# Side-chain swaps in a minibinder against a DUF86 domain-containing protein

The target was a DUF86 domain-containing protein from Gammaproteobacteria, and the sequence used may represent one domain of it.

Target sequence: MNTDDLGNNYEPYVLALLEQLEQHISGLDELTDCILTRPLTFNERSAAERSLQVIVESAIGCSKHYLKAINKPVPSEARATIERLYEILALTSTDINDMRGAVGMRNAIIHDYLNLDWKKLEKILRTRKYKQVENYSKTILEKLLKL

The binding site was a helical surface of hydrophobic side chains, mostly leucines, bordered by glutamates and lysines. The binder was an 86-residue minibinder that faced this site with helix 3, helix 4 and the loop between them.

Starting binder: MPRFERFGGVRIPREAARELRRLLRRFRAGEASEADYERVAELIVGLPPSEQARILAVALVKRGLSFSQFSRLKRVLRRFVKRLAQ

All structures and effects on binding described here were computed predictions, and none was measured. Each variant was compared with its parent sequence, the best design up to that point.

## 1. Serine 66 to threonine and lysine 74 to valine

With serine 66 to threonine and lysine 74 to valine, the binder was predicted to grip the target less well. In the parent sequence, loop residue Ser66 grazed target Lys138, while Lys74 on helix 4 formed salt bridges with target Glu19 and Glu22. The variant could not be placed reliably. Valine cannot form those bridges, a plausible cause, although the swaps were not separated. Neither was kept.

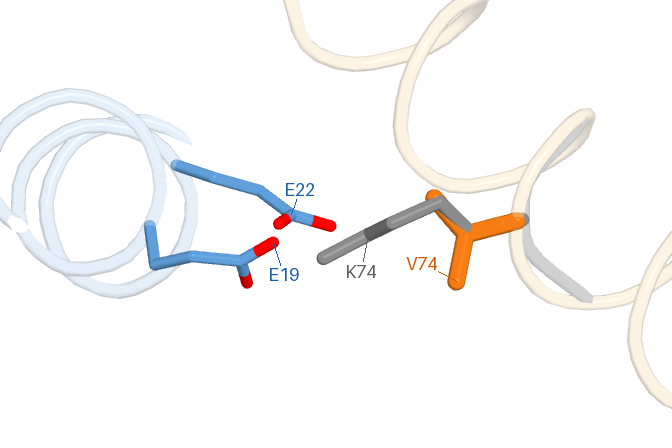
Lysine 74 to valine is overlaid on the parent pose near target Glu19 and Glu22, with the old side chain gray, the new one orange and target residues blue. These views use one predicted model apiece and draw its polar contacts as dashes; the text follows the consensus of the predictions, so the two can differ.

## 2. Leucine 65 to alanine and phenylalanine 67 to methionine

Leucine 65 to alanine and phenylalanine 67 to methionine were evaluated together, and the prediction was unfavorable. Loop residue Leu65 had made a backbone hydrogen bond to target Lys138. Phe67 on helix 4 had nestled among target Leu18, Leu21, Glu22, Ile25, Glu134 and Lys138. No dependable arrangement emerged for the variant, which was dropped. Flexible methionine may fill that patch less well than a broad ring, but the alanine may also have contributed.

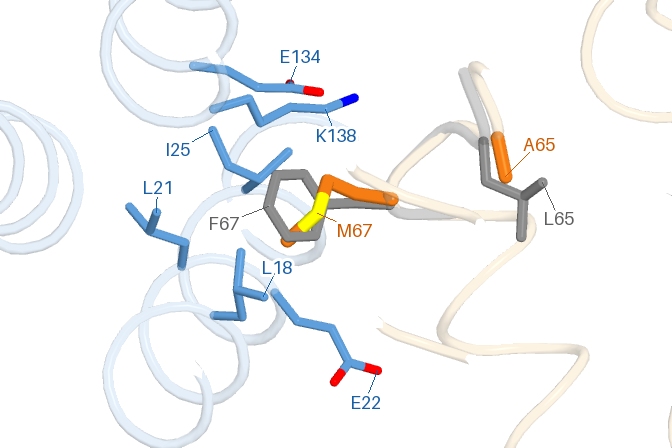
Phenylalanine 67 to methionine and leucine 65 to alanine are overlaid on the parent pose with target Leu18, Leu21, Glu22, Ile25, Glu134 and Lys138.

## 3. Valine 61 to tryptophan

The predicted effect of valine 61 to tryptophan was much weaker binding. Val61 on helix 3 had rested against target Leu18 and Glu142, whereas the variant had no convincing bound position. The large indole was probably too bulky for the space between the helices, and valine was retained.

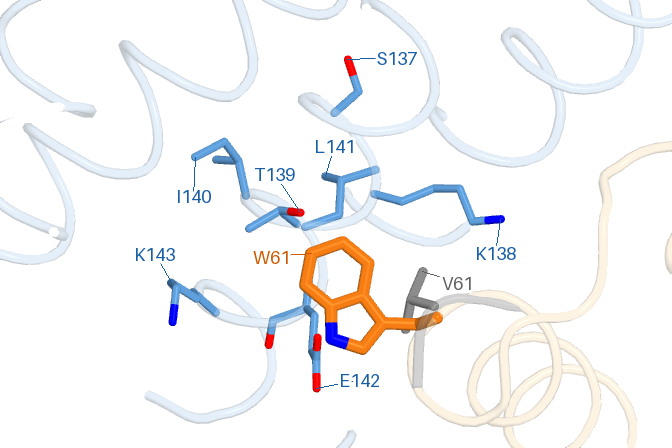
Valine 61 to tryptophan is overlaid on the parent pose beside target Ser137 through Lys143.

## 4. Glutamate 42 to serine and serine 50 to glutamine

Carrying glutamate 42 to serine and serine 50 to glutamine, the modelled complex appeared far more stable than that of the parent sequence. Position 42 on helix 2 had no persistent target contact with either residue. On helix 3, Ser50 had also lacked one, but Gln50 just reached target Glu11. Elsewhere, binder Ser71 lost its packing against target Glu22, and binder Lys62 came near the similarly charged target Lys146.

A longer polar side chain may suit this acidic edge, though the contacts did not explain so large a gain. The variant became the parent sequence with both swaps.

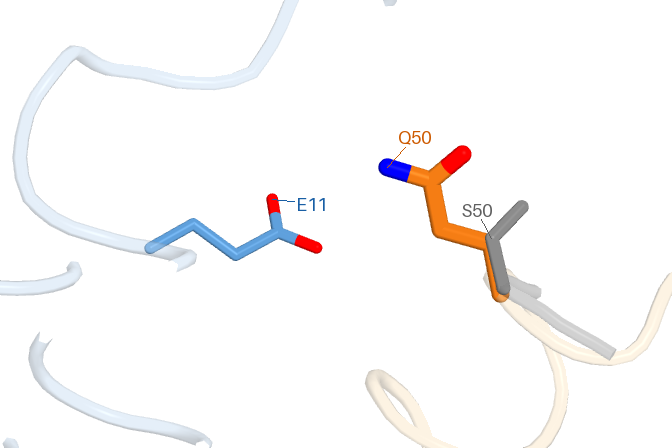
Serine 50 to glutamine is shown with target Glu11.

## 5. Alanine 53 to isoleucine and lysine 74 to histidine

Alanine 53 to isoleucine and lysine 74 to histidine in the binder greatly weakened predicted binding. Ala53 on helix 3 had lightly touched target Leu15, and Lys74 had paired with target Glu19 and Glu22. The variant's placement was too uncertain to assign new contacts. Histidine is shorter than lysine and mostly uncharged, while branched isoleucine might crowd target Leu15, so either swap could have been responsible. Both were discarded.

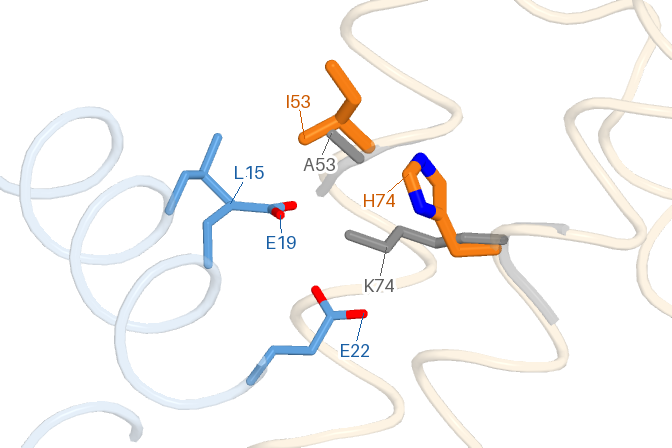
Lysine 74 to histidine and alanine 53 to isoleucine are overlaid on the parent pose with target Leu15, Glu19 and Glu22.

## 6. Valine 61 to leucine

For valine 61 to leucine, predicted binding went up. Leu61 preserved valine's contacts with target Leu18 and Glu142 and added target Lys138 and Leu141. One extra carbon apparently extended its reach across the hydrophobic surface without the bulk of tryptophan. The swap was carried forward.

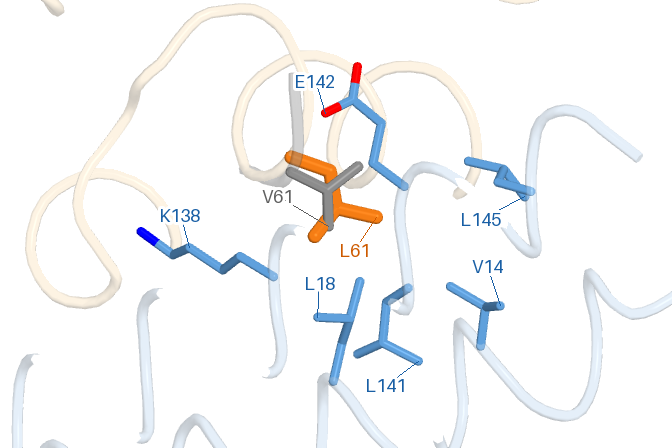
Valine 61 to leucine is shown with target Val14, Leu18, Lys138, Leu141, Glu142 and Leu145.

## 7. Phenylalanine 70 to tyrosine

With phenylalanine 70 to tyrosine, the binder was expected to hold the target more tightly. Both rings at this helix 4 position lay against target Glu22, so the contacts did not account for the difference. The hydroxyl may suit the polar surroundings while the ring preserves the packing. Tyr70 joined the parent sequence.

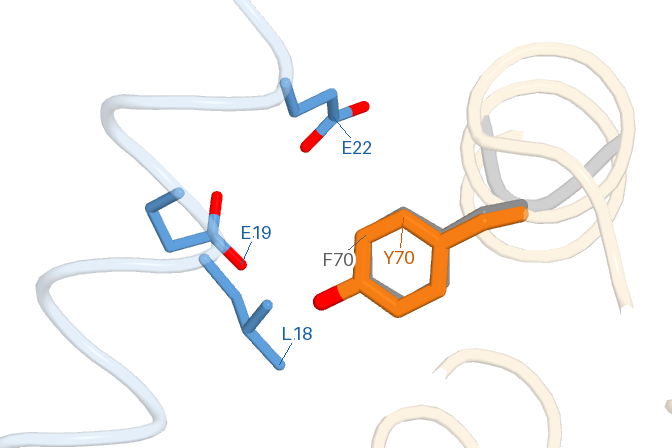
Phenylalanine 70 to tyrosine is shown with target Leu18, Glu19 and Glu22.

## 8. Serine 42 to glutamate

Serine 42 to glutamate was assessed for its effect on binding, and the prediction was neutral. Neither residue engaged the target consistently from helix 2. Because restoring the original glutamate made little difference, the gain in variant 4 most likely came from Gln50. The parent sequence kept Ser42.

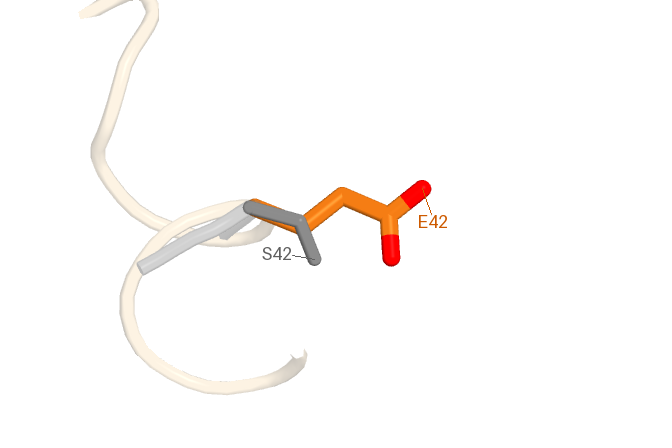
Serine 42 to glutamate is shown, with no target residue near enough to draw.

## 9. Arginine 63 to tyrosine and lysine 74 to alanine

Carrying arginine 63 to tyrosine and lysine 74 to alanine, the computed complex appeared far less stable. Position 63 on helix 3 had no lasting target contact before or after. Ala74 only brushed target Glu22, the salt bridges to Glu19 and Glu22 were gone, and the binder adopted a different pose. Losing the lysine was the likelier cause, although that swap was not isolated. The parent sequence stood.

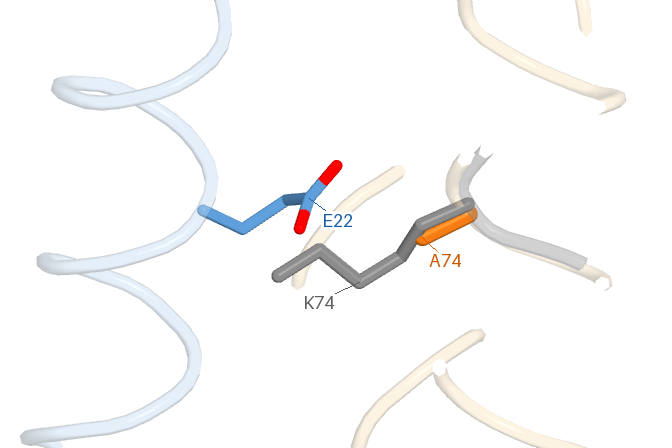
Lysine 74 to alanine is shown near target Glu22, with the parent binder overlaid on the new pose.

## 10. Tyrosine 70 to arginine

Tyrosine 70 to arginine in the binder sharply weakened predicted binding. Tyr70 had leaned on target Glu22, and the variant yielded no trustworthy pose. Although arginine could in principle pair with a glutamate, this position seemed to need ring packing more than an opposite charge. Tyrosine stayed.

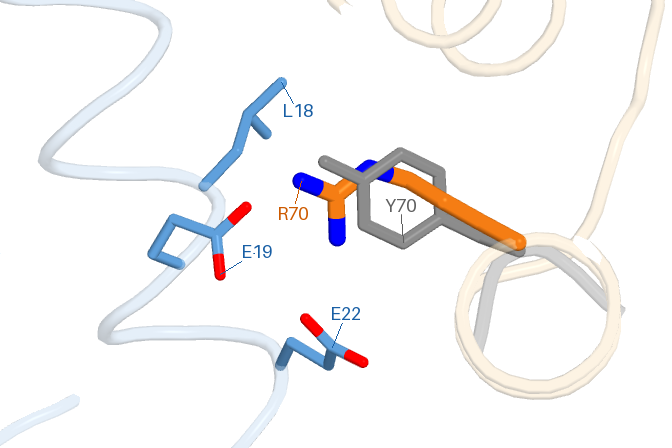
Tyrosine 70 to arginine is overlaid on the parent pose with target Leu18, Glu19 and Glu22.

## 11. Alanine 53 to arginine

For alanine 53 to arginine, computed binding fell steeply. In this parent sequence Ala53 sat snugly against target Leu15, whereas Arg53 only skimmed target Glu19. The binder shifted: its Arg54 left target Leu145, its Lys62 moved away from target Lys146, and its Lys74 lost the salt bridge to target Glu19. A small residue here probably lets helix 3 sit close to the target. The swap was not kept.

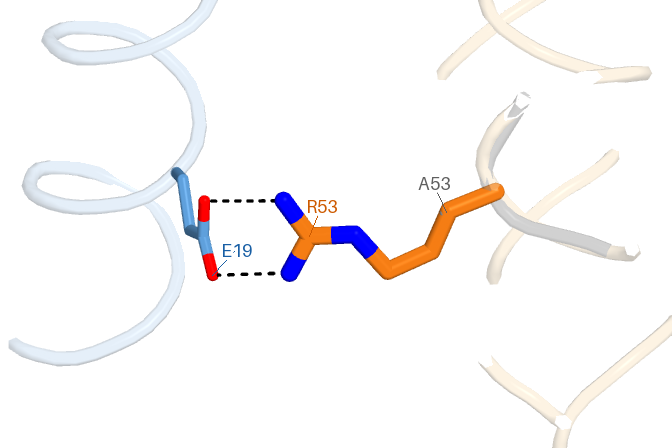
Alanine 53 to arginine is shown near target Glu19, with the parent binder overlaid on the new pose.

## 12. Phenylalanine 67 to proline

With phenylalanine 67 to proline, the predicted grip on the target was far worse. Phe67 had covered the patch around target Leu18, Leu21 and Ile25, but Pro67 met only target Glu19, in a different binding arrangement. Proline lacks the reach of the aromatic ring, and its constrained backbone may also have altered the start of helix 4. Phenylalanine was retained.

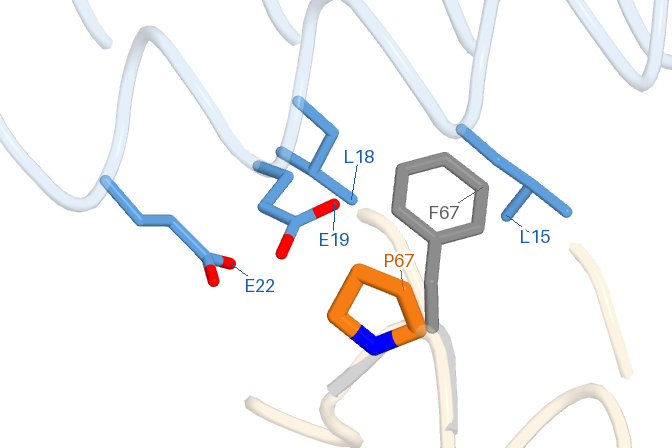
Phenylalanine 67 to proline is shown near target Leu15, Leu18, Glu19 and Glu22, with the parent binder overlaid on the new pose.

## 13. Glutamine 50 to isoleucine

Glutamine 50 to isoleucine was evaluated, and the prediction was strongly unfavorable. Both residues made glancing contact with target Glu11, and Ile50 also grazed target Leu15, while binder Arg54 lost its packing against target Leu145. A branched nonpolar group may suit the acidic edge less well than a long amide, but these small changes only partly explained the drop. Gln50 remained.

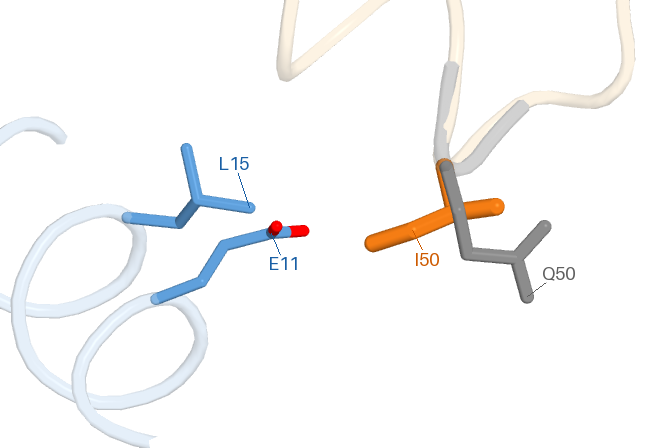
Glutamine 50 to isoleucine is shown with target Glu11 and Leu15.

## 14. Leucine 61 to phenylalanine and leucine 65 to tryptophan

The expected effect of leucine 61 to phenylalanine with leucine 65 to tryptophan was much weaker binding. Leu61 had fitted against target Leu18, Lys138, Leu141 and Glu142, and the Leu65 backbone had hydrogen-bonded to the same lysine. The variant could not be positioned with confidence. Either larger ring might have crowded this region, and neither was adopted.

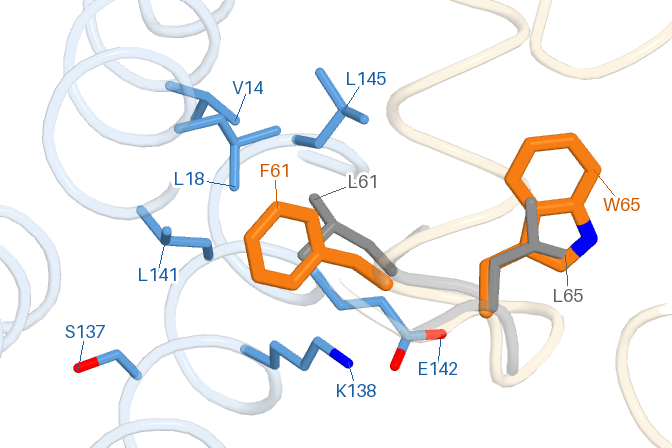
Leucine 61 to phenylalanine and leucine 65 to tryptophan are overlaid on the parent pose with target residues including Leu18, Lys138, Leu141 and Glu142.

## 15. Serine 66 to alanine and tyrosine 70 to methionine

Carrying serine 66 to alanine and tyrosine 70 to methionine, the modelled complex appeared far less stable. Ala66 lost serine's slight contact with target Lys138, while Met70 still lay against target Glu22. The pose shifted, separating binder Arg54, Leu60 and Leu61 from target Leu145, Lys138 and Leu141, respectively.

Target Asp4 gained packing from binder Phe7, a backbone hydrogen bond with binder Gly8 and a salt bridge with binder Arg21, but these evidently did not compensate. Loss of either the ring or the serine hydroxyl could have caused the shift. The variant was set aside.

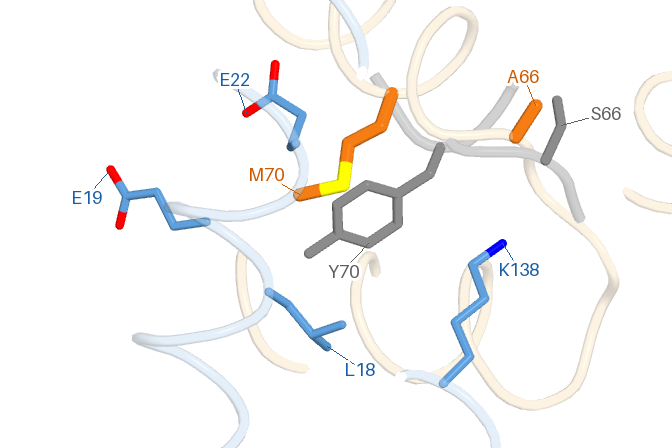
Tyrosine 70 to methionine and serine 66 to alanine are shown with target Leu18, Glu19, Glu22 and Lys138.

## 16. Leucine 61 to phenylalanine

Leucine 61 to phenylalanine alone greatly weakened predicted binding. The binder took a different pose, in which Phe61 met target Leu6, Glu11, Val14, Leu15 and Leu145 instead of Leu18, Lys138, Leu141 and Glu142. As with tryptophan, the ring was probably too large for the original site, which could also have been enough to explain variant 14. Leucine was kept.

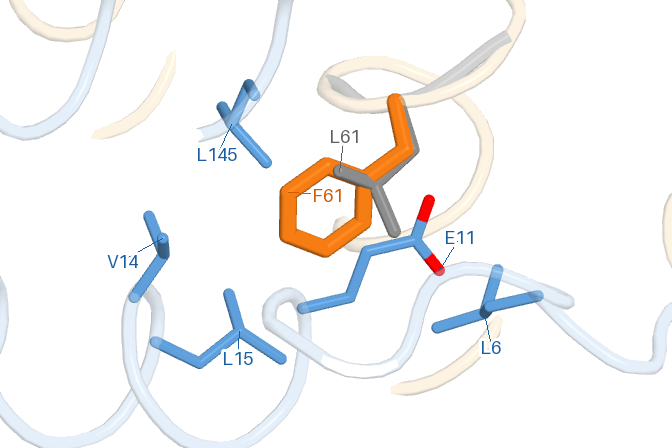
Leucine 61 to phenylalanine is shown near target Leu6, Glu11, Val14, Leu15 and Leu145, with the parent binder overlaid on the new pose.

## Final design and target preferences

The best design was variant 7, which differed from the start by Ser42, Gln50, Leu61 and Tyr70. It was predicted to bind far better than the starting binder, and its interface was modelled with confidence.

Final binder: MPRFERFGGVRIPREAARELRRLLRRFRAGEASEADYERVASLIVGLPPQEQARILAVALLKRGLSFSQYSRLKRVLRRFVKRLAQ

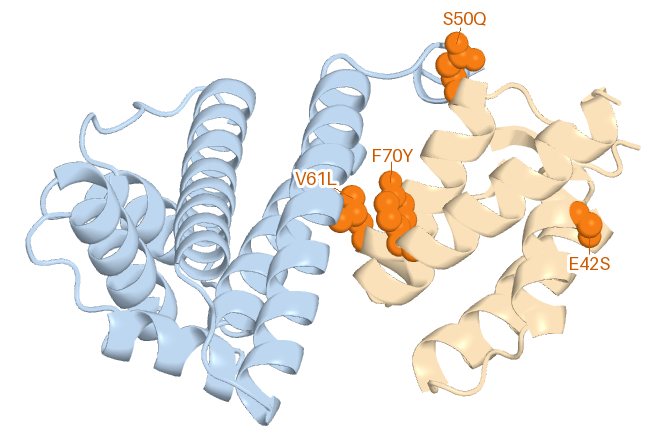
The whole final complex is shown with the target pale blue, the binder pale orange and side chains that differ from the start as orange spheres.

The predictions favored a closely fitted hydrophobic center around target Leu18, formed by binder Leu60, a medium-sized aliphatic Leu61 and an aromatic Phe67. They also favored a small residue at binder position 53, opposite target Leu15.

At the acidic borders, the preferred binder placed Gln50 and a salt-bridging Arg54 by target Glu11, the Tyr70 ring and a hydrogen-bonding Ser71 at target Glu22, and Lys74 across target Glu19 and Glu22. Support for Lys74 came only from paired swaps, and the roles of Arg54, Leu60 and Ser71 rested on contacts alone. Position 42 accepted either serine or glutamate.

In the binder, the predictions argued against aromatic bulk at position 61, larger residues at 53, isoleucine at 50, removal of the aromatic rings at 67 and 70, and loss of the positive charge at 74.